The target is tRNA 2-thiouridine synthesizing protein C from Nitrospirota.

Target sequence: MSKIAMILRKAPYGDINAAEAVRHALGAVSDDMEVSLILVDGGVLLTRKGQDDTGTGFTNLETSLKDCKEMGVEVVADNLSLIEHGLKEEDVVDGVKLTDEDAIAAILKEAEKTMIF

Starting nanobody (VHH), numbered sequentially along the chain: EVQLVESGGGVVQPGGSLRLSCAASGFTFSRAVMYWYRQAAGIERELIASIFKTGRTKYVDSVKGRFTISRDNSENTMYLQMNSLRAEDTGLYYCAALVQLADGDWRLYWGQGTLVTVSS

Predicted complex (target, then binder):
Amino acid sequence: MSKIAMILRKAPYGDINAAEAVRHALGAVSDDMEVSLILVDGGVLLTRKGQDDTGTGFTNLETSLKDCKEMGVEVVADNLSLIEHGLKEEDVVDGVKLTDEDAIAAILKEAEKTMIF
Amino acid sequence: EVQLVESGGGVVQPGGSLRLSCAASGFTFSRAVMYWYRQAAGIERELIASIFKTGRTKYVDSVKGRFTISRDNSENTMYLQMNSLRAEDTGLYYCAALVQLADGDWRLYWGQGTLVTVSS
């Protein structure tokens, strides 16, 4: 069983990096891989509960996180990064595991492959 | 355009068997990953079985050995054979498909569900 980690470091707005990370995560699921999506730095902004359809890609990204969770992708967000970006626990969409640097390091240690976005 | 239609649900006694079907249309079935989920009342729906393009299968522990997922690419149909049913298997069973779109994006599609009730 292959394990892969996808790290999103850049903020999702005005950039395709979050969409590419989700695309690769779901593609890896389709190839029968065990997938973790790790959100650090600006990438934690992907977790923010948005107003629903303000006509932006933001709504699509929230749906994409839900799809990742439904498909068994382990979605984790770095707690320190959330604090640095002013996000409180109540601001985060359901299904994201709030975690710390030690837990993230453990995930990366077990991954056979890591991709950064 | 994508449709997933479940059938085969019903009422069955503990220890009994049911076979669920999911008829698919609107996408290239042989290239999709297919899933069965179930949802008991008051609980989030749970992925219970997966079948990949290669035919490889995966199951959650609670159904291993009792449930068998299969697919027939020539009929665009996925199946779930459920044996040794228990009261805790009661719920709404959903077919789902992970499909790659022409632009390369992936999309998860859902059926409407078929009800399975296990009761004496």

Every structure and effect reported here comes from a computed prediction of the interface, not from measurement.

The first design carries L98E in the binder's CDR3, where the leucine rests against the target's helical residues S30 and M71. If this mutation were made, binding would probably be severely compromised. The variant cannot be placed on the target with confidence, plausibly because a charged carboxylate is costly to bury beside a methionine. The starting nanobody remains the parent, the best design so far and the basis for the next.

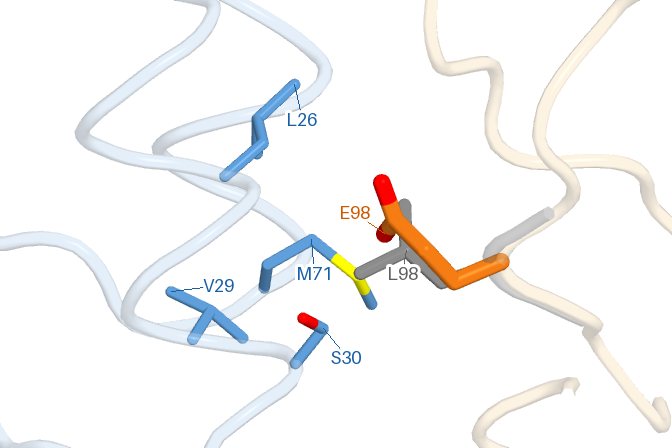
L98E laid onto the parent's pose, with the old side chain in gray, the new one in orange and target residues L26, V29, S30 and M71 in blue. Only one of the repeated predictions is pictured each time, with dashes for its possible hydrogen bonds; the description keeps to bonds found in a majority of the models.

R56K changes a CDR2 arginine that lies against D32, in a target loop, and forms a salt bridge with it. The variant's predicted grip on the target is tighter than before. K56 keeps both interactions, while the binder's framework residue Y37 loses contact with target M71. Either positive side chain suits the aspartate, and the contacts do not explain lysine's advantage. R56K is carried forward.

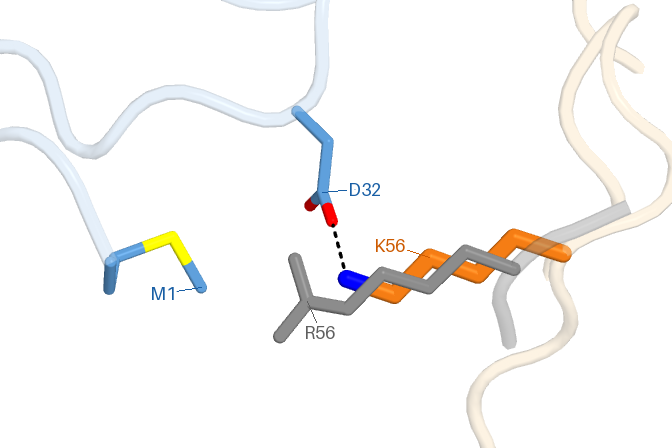
R56K with target residues M1 and D32.

The next design combines T54N in CDR2 with D103N in CDR3. Neither original residue has a steady contact with the target. Should both mutations be made, recognition of the target is expected to improve. N54 still has no consistent partner, and N103 only grazes target R23. Removing a negative charge may help near a largely acidic site, but neither mutation is tested alone, so neither can take the credit. Both join the parent.

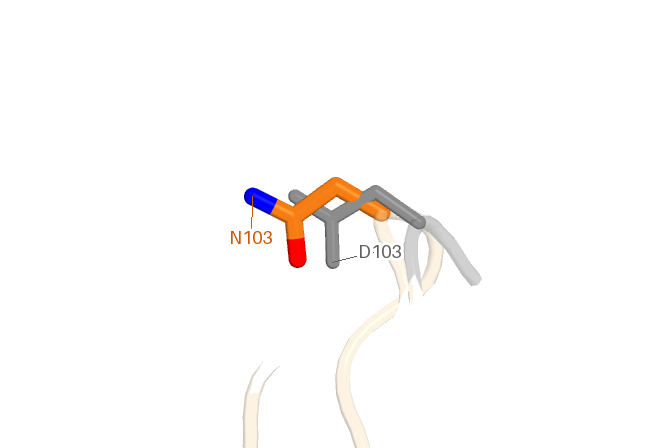
D103N, with no target residue near enough to be drawn.

V33Y replaces a CDR1 valine that sits against target S30. Of the parent and this variant, the better predicted binder is the parent, by a wide margin. Y33 keeps the S30 contact and adds a hydrogen bond to target D31, so the contacts alone do not account for the loss. The ring may be too bulky for a space that fits valine. V33 is kept.

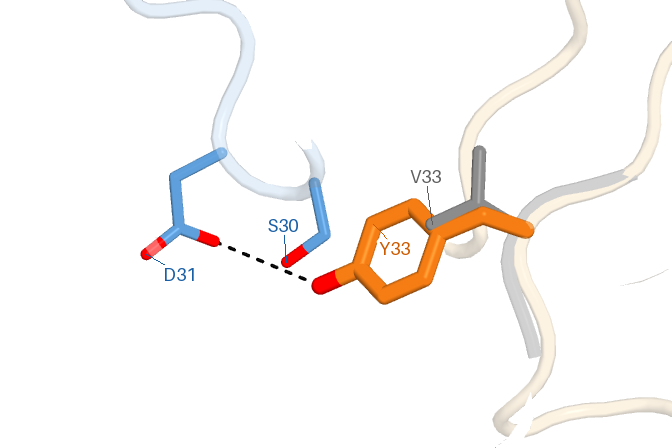
V33Y with target residues S30 and D31.

N54H in CDR2 is paired with W106F in CDR3. N54 has no steady partner, whereas W106 lies along a target helix, covering R23, L26, G27 and S30. For binding to the target, the pair is predicted to be very harmful. No reliable arrangement of the complex emerges. The smaller ring may cover the helix less well, although an effect of H54 cannot be excluded. Neither mutation is retained.

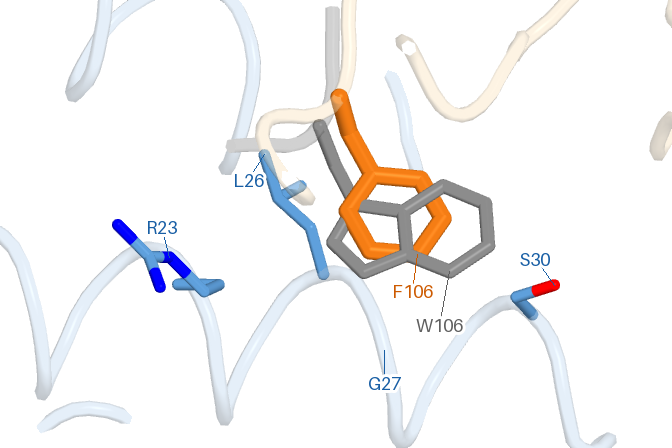
W106F with target residues R23, L26, G27 and S30.

K56H and K58Y together replace two CDR2 lysines, each of which touches target D32 and forms a salt bridge with it. This binder is expected to bind far less avidly than the parent. Its position on the target is uncertain. Tyrosine is uncharged and histidine mostly so at neutral pH, which suggests that D32 is left without its charge partners. The separate costs are unknown, and both lysines stay.

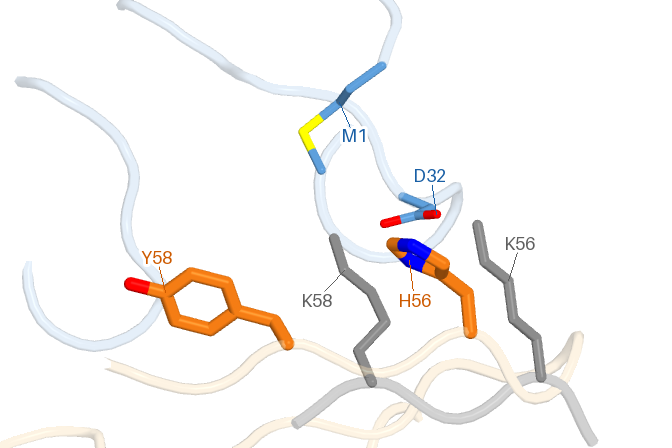
K56H and K58Y with target residues M1 and D32.

R107Y alters a CDR3 arginine that forms a salt bridge with D67, on a second target helix. If this mutation were made, binding would probably be compromised. Y107 makes no lasting contact with the target. The likely cost is the lost charge pair, which a neutral aromatic ring cannot replace. The parent keeps R107.

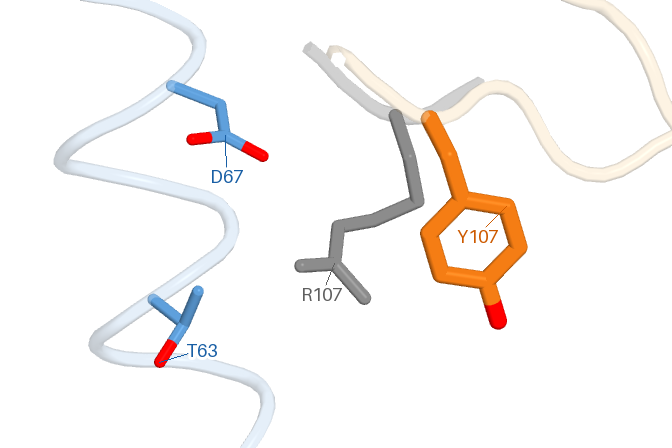
R107Y with target residues T63 and D67.

Y35R changes a CDR1 tyrosine that leans on target M71. The variant's modelled grip on the target is tighter than before. R35 keeps the M71 contact and adds a hydrogen bond to the backbone of target E70. The binder's Y37 now lies against E70 and shifts its hydrogen bond from that residue's backbone to its side chain, while binder K53 gains a salt bridge with target D31. Arginine probably fits because its long stem can rest on methionine while its tip reaches a backbone carbonyl. This design becomes the parent.

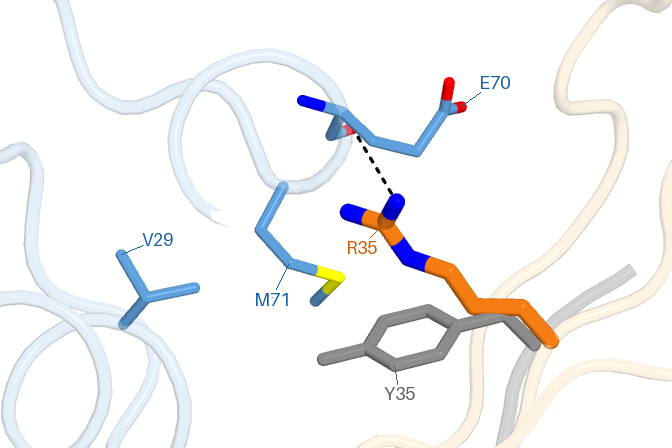
Y35R with target residues V29, E70 and M71.

R35W puts tryptophan at the same position, in place of the arginine that touches target M71 and bonds to the E70 backbone. Should this mutation be made, recognition is predicted to deteriorate sharply. W35 retains only the M71 contact. Among other shifts, binder R45 gains a salt bridge with E70, but the hydrogen bond from Y37 to E70 and the bridge from K53 to target D31 disappear. A larger nonpolar surface seems a poor substitute for arginine's polar tip, and R35 stays.

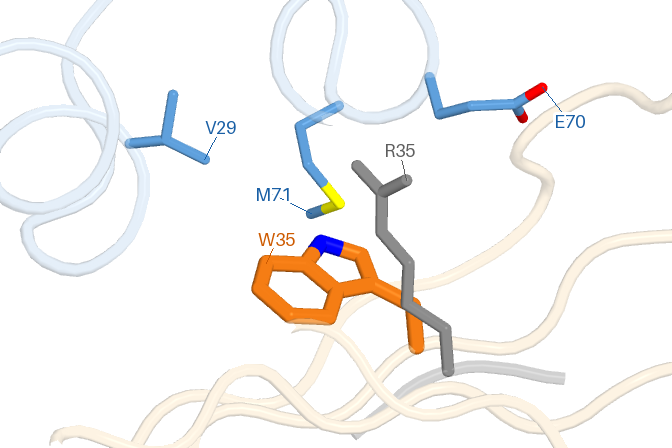
R35W with target residues V29, E70 and M71.

L98S returns to the CDR3 leucine that contacts target S30 and M71. Of the two designs, the parent is computed to be much the better binder. The variant has no dependable placement on the target. Serine is small and polar, so it probably leaves empty the space that leucine fills, suggesting that this position needs more than an absence of charge. L98 is retained.

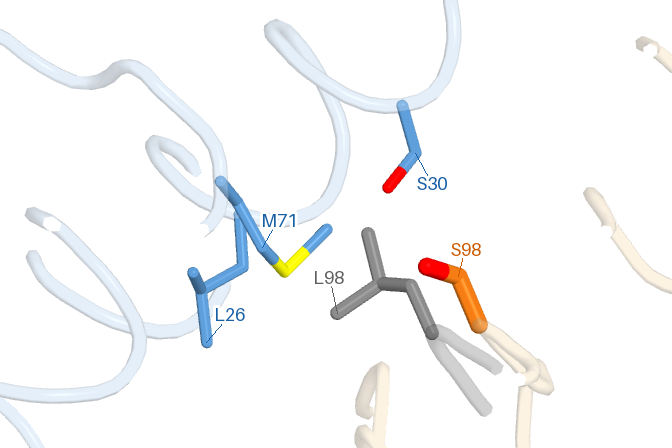
L98S with target residues L26, S30 and M71.

Another design combines the reversion R35Y with W106F. In the parent, R35 engages target E70 and M71, and W106 spans target R23, L26, G27 and S30. For predicted binding, the combination is strongly detrimental. Y35 touches M71 without bonding to the E70 backbone, binder Y37 switches back to that backbone, and F106 keeps the helix contacts except R23. Undoing Y35R presumably explains part of the loss, and the smaller ring at 106 may add to it. The parent is unchanged.

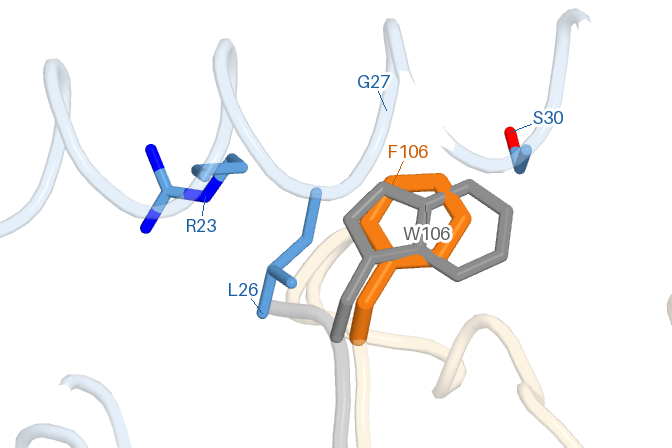
W106F with target residues R23, L26, G27 and S30.

R35F and L98V change two binder residues that share target M71, with R35 also bonding to the target's E70 backbone and L98 also touching its S30. The double mutant is expected to bind much less avidly than the parent. No well-defined complex is obtained. Phenylalanine's side chain cannot donate a hydrogen bond and valine has less reach than leucine, so either or both could be responsible. Both are discarded.

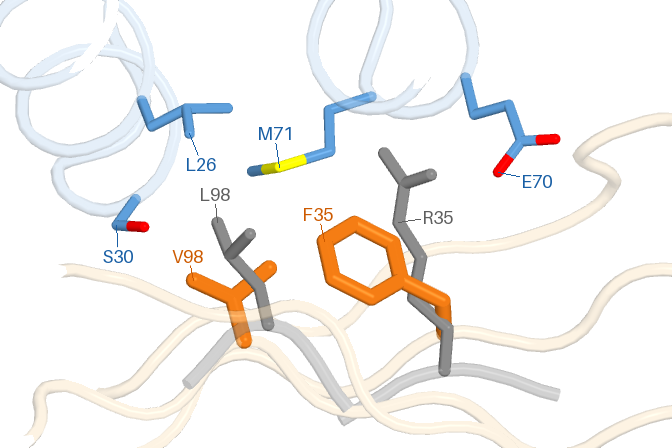
L98V and R35F with target residues L26, S30, E70 and M71.

R35K exchanges one positive residue for another where CDR1 meets target M71 and the E70 backbone. If this mutation were made, binding would probably be greatly weakened. K35 still touches M71 but makes no backbone hydrogen bond. Binder Y37 loses its hold on E70 and K53 its bridge to target D31, although K58 settles against target D32. Charge alone appears insufficient here, and arginine's longer reach and flat, hydrogen-bonding guanidinium group probably matter. R35 is kept.

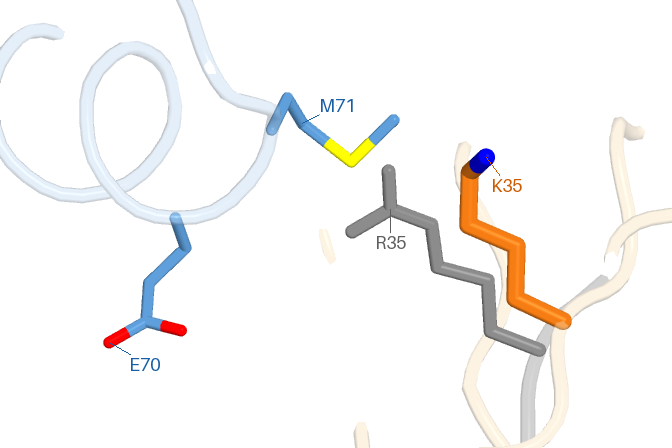
R35K with target residues E70 and M71.

W106Q replaces the CDR3 tryptophan that covers target R23, L26, G27 and S30. The variant's predicted grip is looser than before. Of those residues Q106 reaches only L26. Elsewhere, binder R35 gains a hydrogen bond to the backbone of target M71, and K56 no longer nestles against target D32. Because G27 has no side chain, it probably leaves a shallow patch on the helix that a broad ring covers better than glutamine does. The mutation is dropped.

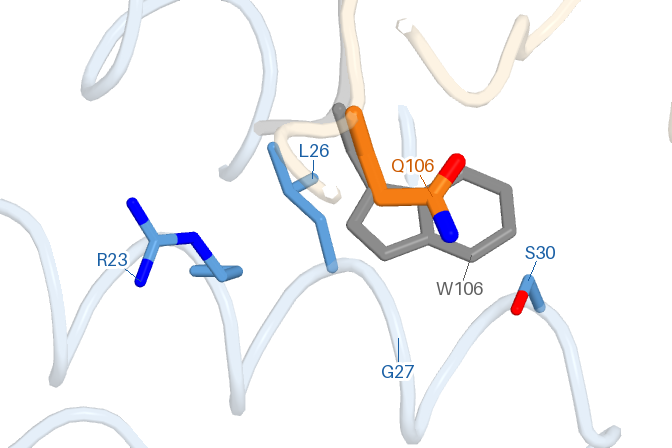
W106Q with target residues R23, L26, G27 and S30.

L98I swaps the leucine lying against target S30 and M71 for its isomer. Should this mutation be made, recognition is expected to deteriorate greatly. I98 keeps M71 but loses S30. Binder R35 moves its hydrogen bond from the backbone of target E70 to that of M71, Y37 trades its other E70 contacts for a backbone bond, and framework E44 pairs with target K69. Branching closer to the main chain may change how the binder sits, even with side-chain volume preserved. L98 stays.

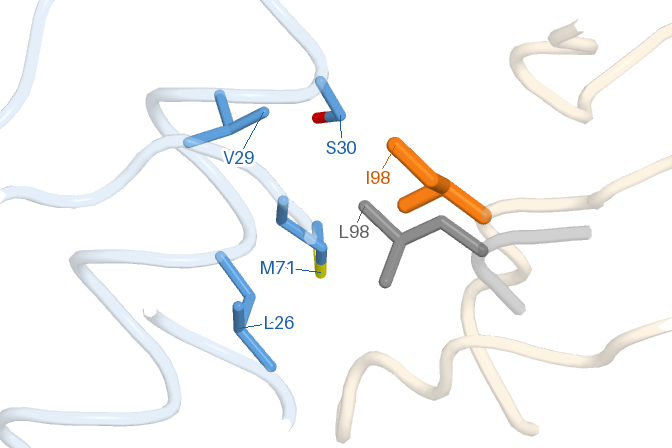
L98I with target residues L26, V29, S30 and M71.

D105S alters a CDR3 aspartate that forms a salt bridge with target R23. Between parent and variant, the better predicted binder is the parent. S105 merely brushes R23, so the lost charge pair is the likely cause. Although much of the site is acidic, this spot appears to favor a negative binder residue, and D105 is retained.

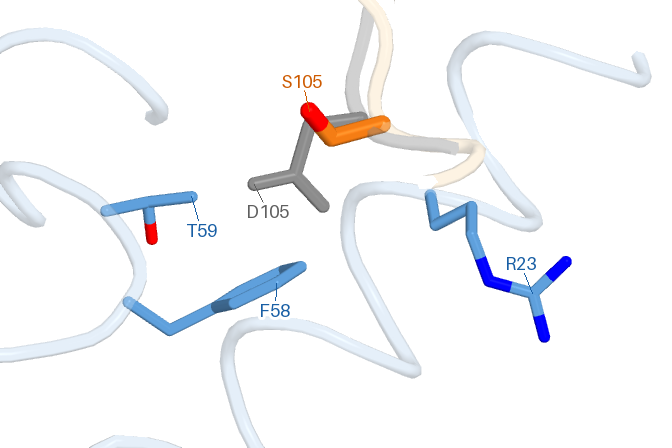
D105S with target residues R23, F58 and T59.

L98H introduces an imidazole ring where leucine meets target S30 and M71. For binding to the target, this is computed to be highly damaging. H98 touches target L26 and M71 and forms a hydrogen bond with S30, while binder E44 pairs with target K69. However, R35 loses its bond to the backbone of target E70, Y37 shifts its bond to that backbone, and the main chain of binder L108 releases target D67. The rigid, polar ring may gain its contacts at the expense of the surrounding fit. The parent stands.

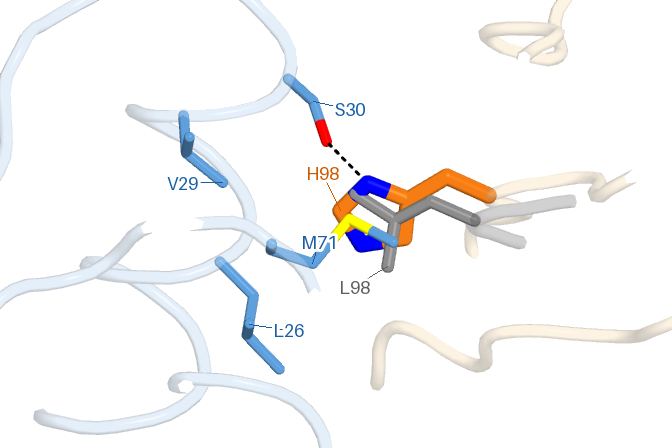
L98H with target residues L26, V29, S30 and M71.

W106H places histidine where tryptophan spans target R23, L26, G27 and S30. This binder is predicted to bind less avidly than the parent. Like glutamine, H106 contacts only L26. Binder R35 gains a bond to the backbone of target M71 and R107 comes to rest on target T63, but these additions apparently do not offset the reduced coverage of the helix. W106 is kept.

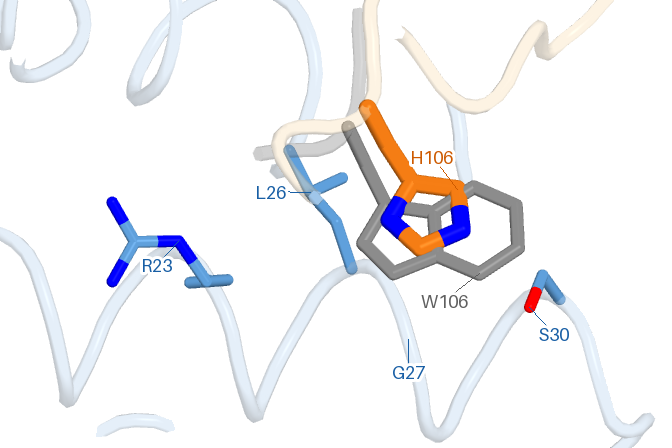
W106H with target residues R23, L26, G27 and S30.

W106G substitutes glycine for the same tryptophan over target R23, L26, G27 and S30. If this mutation were made, binding would probably be severely impaired. The variant finds no trustworthy position on the target. Glycine has no side chain to supply even the L26 contact that glutamine and histidine preserve, and it may also make CDR3 more flexible. The mutation is not adopted.

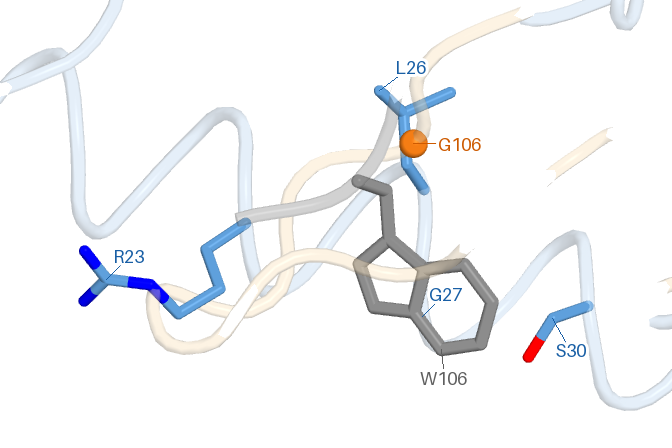
W106G laid onto the parent's pose, with target residues R23, L26, G27 and S30.

The best design overall carries Y35R, T54N, R56K and D103N. It is predicted to bind far better than the starting nanobody, and its interface is modelled with confidence. In this complex, binder N103 forms a hydrogen bond with the backbone of G57 in a target loop.

Final sequence: EVQLVESGGGVVQPGGSLRLSCAASGFTFSRAVMRWYRQAAGIERELIASIFKNGKTKYVDSVKGRFTISRDNSENTMYLQMNSLRAEDTGLYYCAALVQLANGDWRLYWGQGTLVTVSS

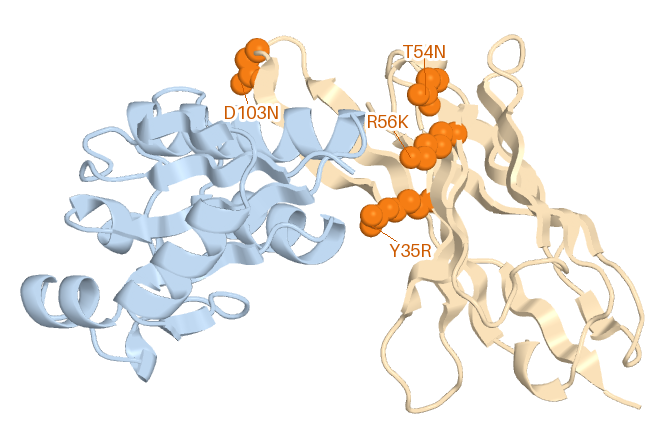
The whole final complex, with the target in pale blue, the binder in pale orange and the side chains that differ from the start as orange spheres.

The predictions favor a binder with a closely fitted nonpolar center across the two target helices. Binder position 98 calls for leucine against target S30 and M71, and even isoleucine is strongly disfavored. Position 106 does best with tryptophan, broad enough to stretch from target R23 to S30, while position 33 prefers compact valine to tyrosine. At position 35 the favored residue is arginine, which both rests on target M71 and bonds to the E70 backbone. Binder Y37, L108 and W110 also contact that helix, although no mutation tests them.

Around this center, the predictions favor complementary charges: binder K56 and K58 at target D32, R107 near target D67, and D105 at target R23. The untested K53 adds a bridge to target D31, and the asparagines at 54 and 103 are supported only as a pair. Changes to avoid are polar or differently branched residues at 98, smaller residues at 106, lysine or aromatic rings at 35, and neutral replacements for the tested salt-bridge partners. An added hydrogen bond, as with Y33 or H98, is not by itself enough to improve predicted binding.